The target is a Roadblock/LAMTOR2 domain-containing protein from an unclassified Aquimarina.

Target sequence: MSEKTPLQLDKVLEDTGADAALLLDLEGNVISASHVDYEQNIAAMVQMIYAMGSDLSQDLKNGELEQLLVKASAGFFVVNKHGEDAIIVIFSKEVSKIGRCLKMINTL

Starting binder sequence: SDEVQRERYSPTVPLGPDGTVDVTVELEIRPLPDGSRVTLTMAFRGPPDLSPLDLLNPDFWAELRDRIRAQ

The predicted pose of the binder on its target:
């Protein structure tokens, strides 16, 4: 059954209804991208923001950051640690997609 | 049973040259045998066209961090 199939971002988008997805390593290098323009620039910024969220968690004397959800009026993105060596990001312009995206990303 | 803990902060943070956003920051802290796992949720209340892509700005996040630390 559950062999670790390589993550396919196009299928993640189909299953969640999200608009864009990005897989990056812990240094901010793009591993894979679906519907992301300027993916290396976006990946670098996401890595920096994830690191800042981790720093905030440590400032507040809490544990390791697993997930960062950023929600605004015109959409959201969710950033998850993926395995030990990667970070996945899902972007959506439709806040109503949050539940589907969280369910998918929490099972990966 | 591990006690899942939640912490909430509501800073107001500069965004852009002239504006601010109100942010609800919630941490869910799930205990683990050798530490804890944190989910960080940030909900931004600003202009109706505020996109999450506008928030891909390291300077904004540094200021957000500082304001939470000051509370």

Nothing here is measured in a lab: every structure and every outcome is a computed prediction.

## Trial 1: Y9M

Problem: Binder Y9, on the first strand, rests against target L60. Is Y9M predicted to improve on the reference, meaning the best design so far, here the starting binder?

Solution: No, it is a step backward. Methionine still reaches L60, but binder E7 and I29 lose hold of target N62. The flat ring may support this edge better than a flexible chain does.

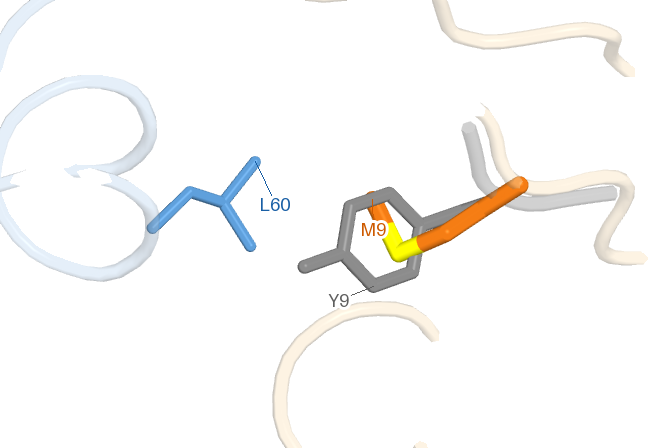
Y9M beside target L60, with the old side chain gray, the new one orange and target residues blue. These views use one predicted model apiece and draw its polar contacts as dashes; the text follows the consensus of the predictions, so the two can differ.

## Trial 2: L55K

Problem: Binder loop residue L55 grazes target I49, V70 and A72. Does L55K improve predicted binding over the reference?

Solution: No, it declines. Lysine finds no lasting contact, probably because its charge is unwelcome on this nonpolar patch.

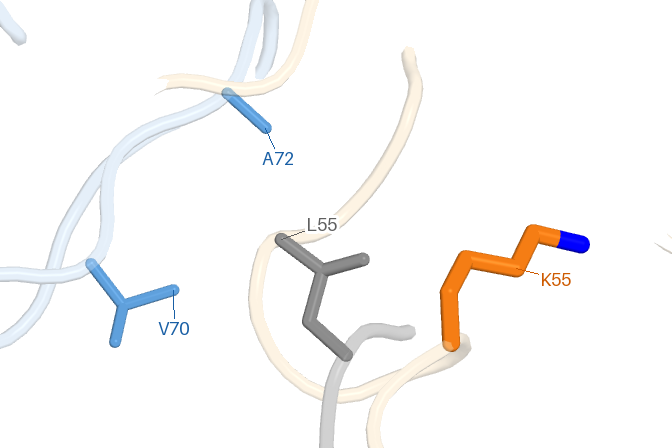
L55K near target V70 and A72.

## Trial 3: L56I and R69F

Problem: Binder loop residue L56 lies against target I42, M45, I49 and F77, while R69, in the binder's helix, forms a salt bridge with target D59. True or false: with L56I and R69F, predicted binding falls below that of the reference.

Solution: True. Isoleucine touches target M45, M48 and I49 but misses I42 and F77. Phenylalanine meets target D59 and L60 but cannot form a salt bridge. Either loss could be responsible.

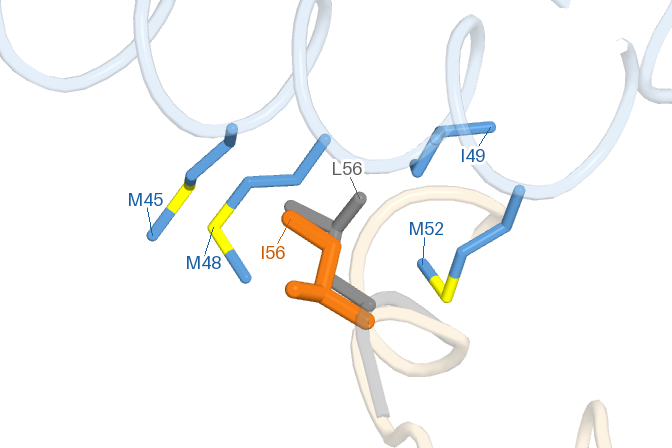
L56I with target M45, M48, I49 and M52, the old binder overlaid on the new pose.

## Trial 4: L27H

Problem: Binder L27, on the third strand, contacts target L60. Is L27H expected to beat the reference?

Solution: No, they are roughly equal. Histidine leaves L60, touches target S57 and hydrogen-bonds to target N62. These gains may offset the backbone hydrogen bonds lost at target G63 and E64.

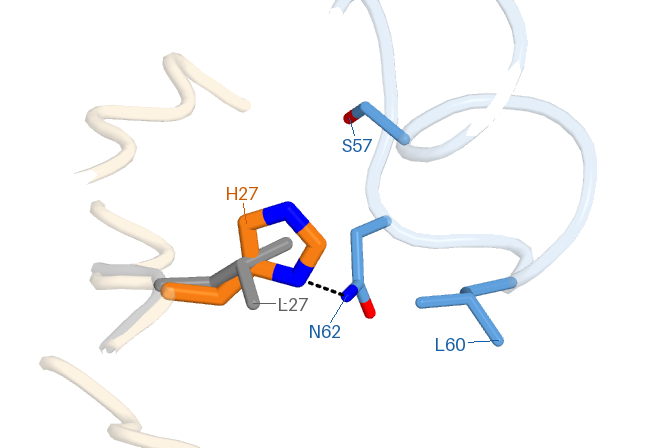
L27H among target S57, L60 and N62.

## Trial 5: A43D

Problem: Binder A43 sits on the fourth strand, which pairs with a target strand, and only brushes target K71. Compared with the reference, does A43D improve modelled binding?

Solution: Yes, it improves, and A43D joins the reference. Aspartate forms a salt bridge with K71. With no other contact changing, this charge pair is the likely cause.

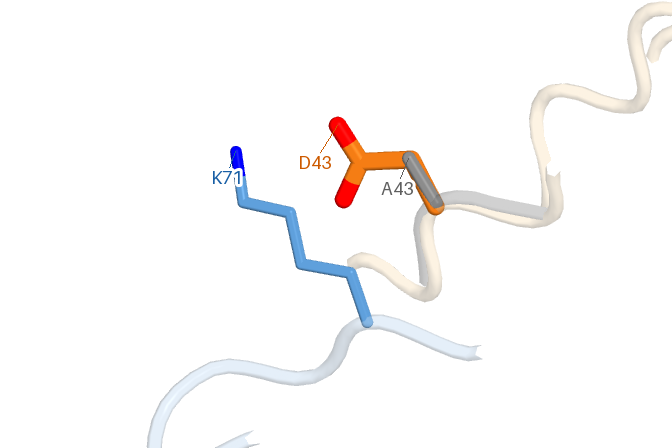
A43D beside target K71.

## Trial 6: S36N

Problem: Binder S36, early in the fourth strand, now only skims target N62 and G63. True or false: with S36N, the binder is predicted to bind less well than the reference.

Solution: False; it is predicted to bind better, and S36N is kept. Asparagine hydrogen-bonds to the backbone of target K61, and its own backbone pairs with target E64. Salt bridges also appear from binder R30 to target E66 and from binder R37 to target E64. The longer polar side chain seems to secure this end of the strand.

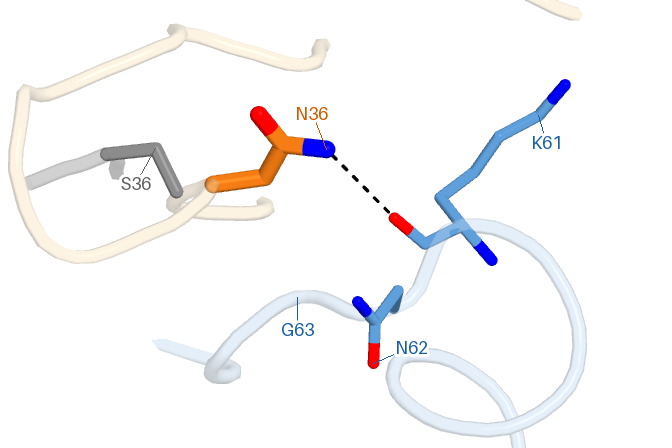
S36N near target K61, N62 and G63.

## Trial 7: P52K and L56K

Problem: In the binder's loop, P52 lies on target G75, F76 and F77, and L56 on target I42, M45 and F77. Are P52K and L56K together a predicted improvement on the reference?

Solution: No, a step backward. Binder K52 has no stable partner, and K56 keeps only target M45. Charges probably suit this oily surface poorly, though the two effects cannot be separated.

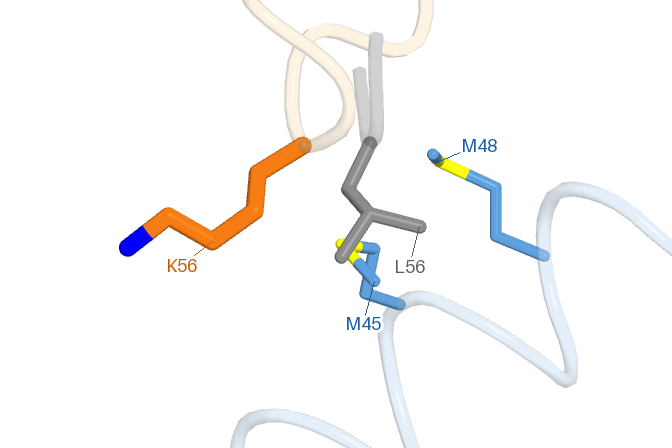
L56K with target M45 and M48, the old binder overlaid on the new pose.

## Trial 8: D43W and I68F

Problem: Binder D43 pairs with target K71, and I68, in the binder's helix, touches target L56. Do D43W and I68F improve predicted binding over the reference?

Solution: No, it declines sharply. Both rings keep the same neighbors, but the salt bridge is gone and binder F44 leaves target A72. The lost charge is a plausible cause, although I68F may contribute.

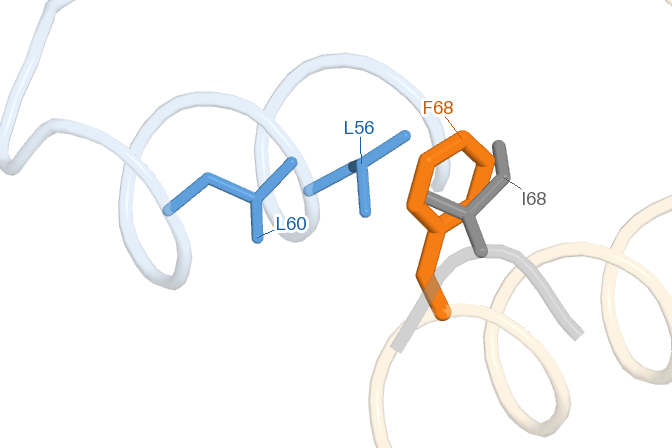
I68F near target L56 and L60.

## Trial 9: P52W

Problem: Binder P52 covers target G75, F76 and F77. True or false: P52W leaves predicted binding weaker than in the reference.

Solution: False; it is about the same, and the reference stands. Tryptophan keeps F77 and trades the others for target M45, V46, I49 and F91. This surface apparently accepts a large nonpolar group without rewarding it.

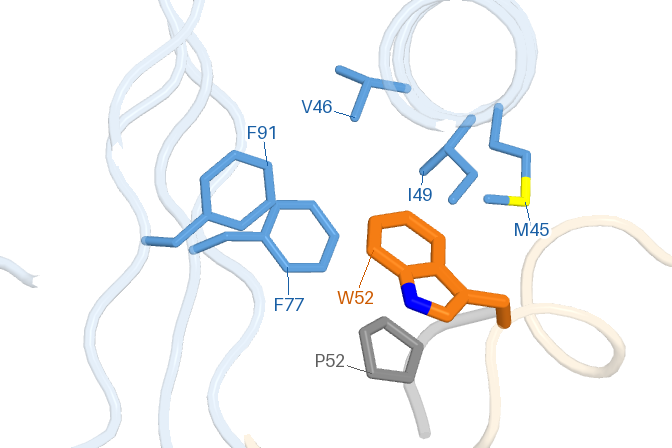
P52W among target M45, V46, I49, F77 and F91, the old binder overlaid on the new pose.

## Trial 10: N36L

Problem: Binder N36 hydrogen-bonds to the backbones of target K61 and E64. Is N36L predicted to outperform the reference?

Solution: No, it is a large step backward. Leucine merely grazes target E66. Both hydrogen bonds vanish, as do the salt bridges that arrived with asparagine. Leucine is similar in size, so the polar amide is probably what matters.

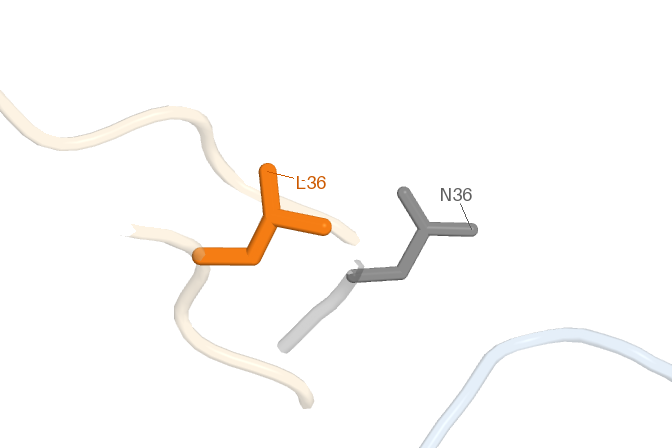
N36L, the old binder overlaid on the new pose, with no target residue near enough to draw.

## Trial 11: L40F and F44M

Problem: On the binder's fourth strand, L40 contacts target L65 and L68, and F44 contacts target V70 and A72. Do L40F and F44M improve modelled binding relative to the reference?

Solution: No, it is on a par. Phenylalanine adds target L56 and S57, methionine adds target K71, and backbone pairing survives at both positions. These sites may tolerate various nonpolar shapes, or the mutations may cancel out.

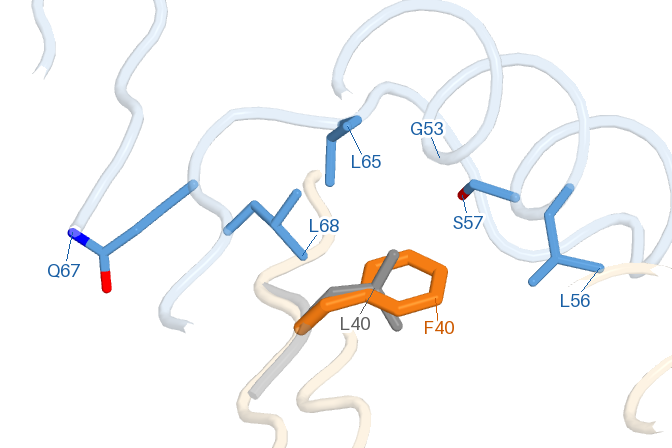
L40F among target G53, L56, S57, L65, Q67 and L68.

## Trial 12: V38S and P58K

Problem: Binder V38, on the fourth strand, touches target S57, G63 and L65, while P58, in the binder's helix, touches target M48. True or false: V38S with P58K lowers predicted binding relative to the reference.

Solution: False; it improves, and both mutations enter the reference. Serine keeps the strand pairing and adds hydrogen bonds to target S57 and the backbone of target L65. Lysine still touches M48. The hydroxyl offers an appealing explanation, but neither mutation is tested alone.

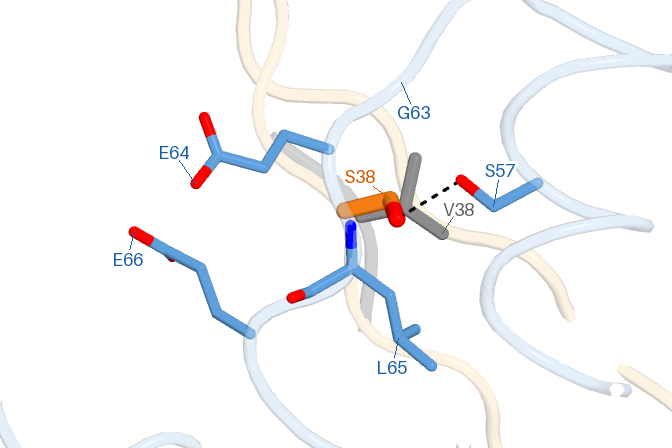
V38S with target S57, G63, E64, L65 and E66.

## Trial 13: R37E

Problem: Binder R37, on the fourth strand, forms salt bridges with target E64 and E66. Is R37E a predicted improvement on the reference?

Solution: No, they are roughly equal. Glutamate gives up both bridges and sits near the like charge of E66, and binder R30 loses its bridge too. The contacts do not explain why this costs so little.

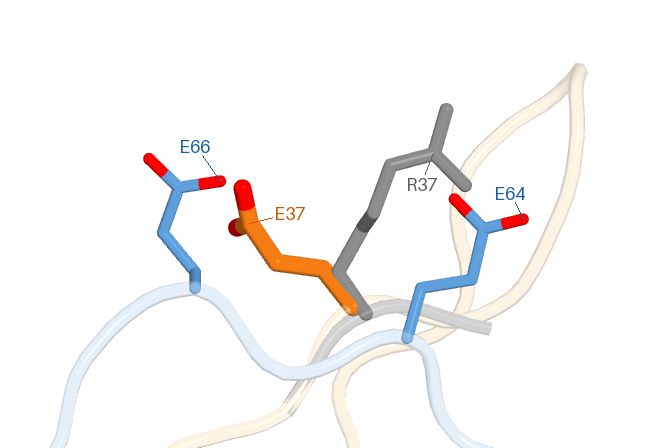
R37E beside target E64 and E66.

## Trial 14: L56W

Problem: Binder L56 now touches only target F77. Does L56W improve expected binding over the reference?

Solution: No, it declines. Tryptophan reaches target M45, M48 and I49 but leaves F77, and binder K58 loses M48. Every replacement so far at this position gives up F77, suggesting that leucine's particular fit matters.

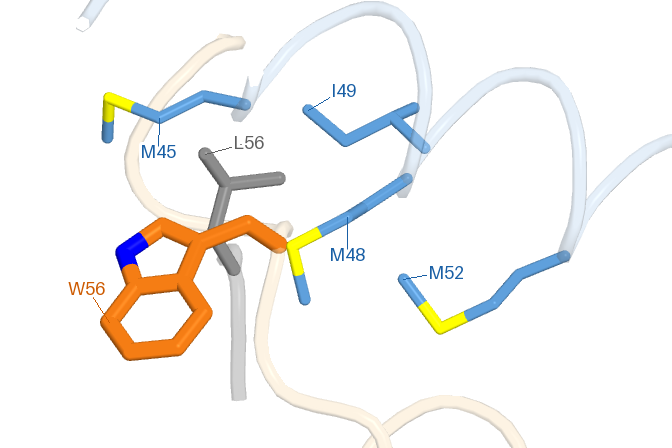
L56W with target M45, M48, I49 and M52, the old binder overlaid on the new pose.

## Trial 15: P48Y and W61D

Problem: Binder loop residue P48 brushes target S73 and A74, while W61, in the binder's helix, lies against target I49, M52 and V70. True or false: with P48Y and W61D, predicted binding is weaker than in the reference.

Solution: True, and by a wide margin. Tyrosine's backbone hydrogen-bonds to target S73, but aspartate retains only M52. Swapping a large ring for a small charge on a hydrophobic patch is the likelier culprit, though it is not tested separately.

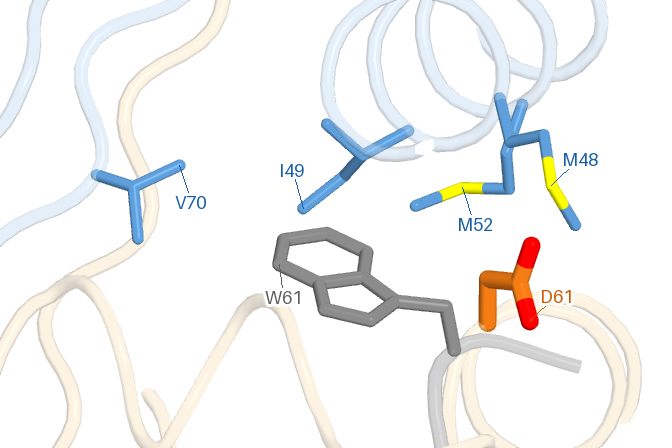
W61D near target M48, I49, M52 and V70.

## Trial 16: D43Y

Problem: Binder D43 holds its salt bridge with target K71. Is D43Y predicted to improve on the reference?

Solution: No, it is a big step backward. Tyrosine rests against K71 without pairing with its charge, and the distant bridge from binder E7 to target K61 also goes. Together with the alanine and tryptophan variants, this suggests the site wants negative charge rather than bulk.

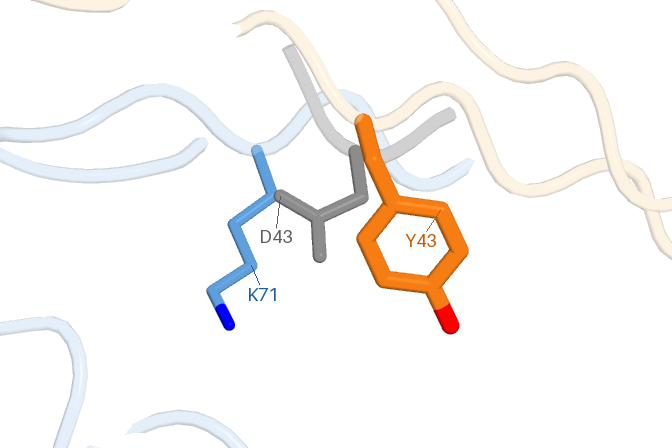
D43Y beside target K71.

## Trial 17: T39Q

Problem: Binder T39, midway along the fourth strand, contacts target Q67. Does T39Q improve predicted binding over the reference?

Solution: No, it declines steeply. Glutamine makes only glancing contact with target L65 and Q67, while binder E7 and Y9 lose target K61 and L60. Threonine's branched side chain favors a strand conformation and may keep this edge aligned.

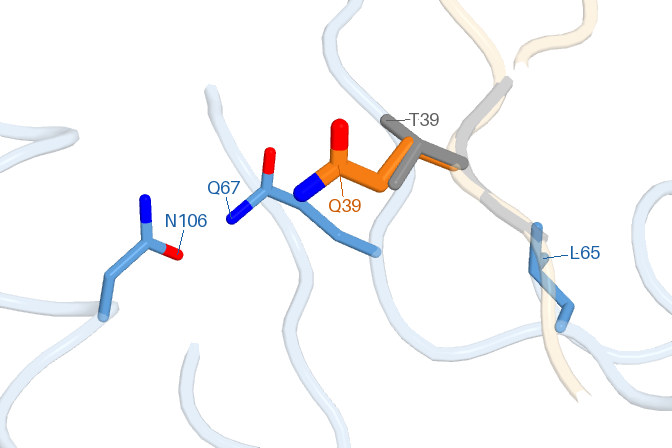
T39Q near target L65, Q67 and N106.

## What the target wants

The best design is the reference from trial 12, carrying S36N, V38S, A43D and P58K. Its modelled interface is confident, and it is predicted to bind far better than the starting binder.

Final binder sequence: SDEVQRERYSPTVPLGPDGTVDVTVELEIRPLPDGNRSTLTMDFRGPPDLSPLDLLNKDFWAELRDRIRAQ

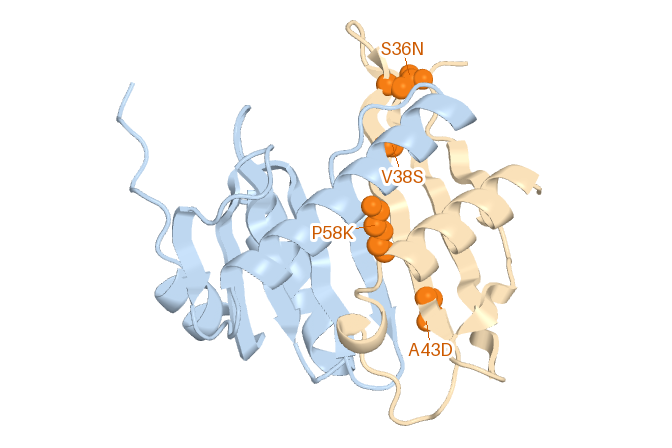
The final complex, with the target pale blue, the binder pale orange and the mutated side chains as orange spheres.

The predictions favor a binder strand, residues 36 to 44, that pairs its backbone with the target between E64 and K71. Along it, they favor asparagine at 36 to reach the target's backbone, threonine at 39, and aspartate at 43 opposite target K71. Serine at 38 is favored in combination with lysine at 58. Binder positions 40 and 44 do well with either nonpolar pair tried, while the charge at 37 seems to matter little.

Beyond the strand, the predictions favor nonpolar cover for the target's hydrophobic face: proline or tryptophan at binder position 52 and leucine at 56 against target F77, leucine at 55, and probably tryptophan at 61 over target I49, M52 and V70. Tyrosine at binder position 9 is preferred to methionine beside target L60. They argue against placing charges on that hydrophobic face, replacing the polar side chains at binder positions 36 and 43 with greasy or aromatic ones, and assuming that a larger residue with more contacts will do better.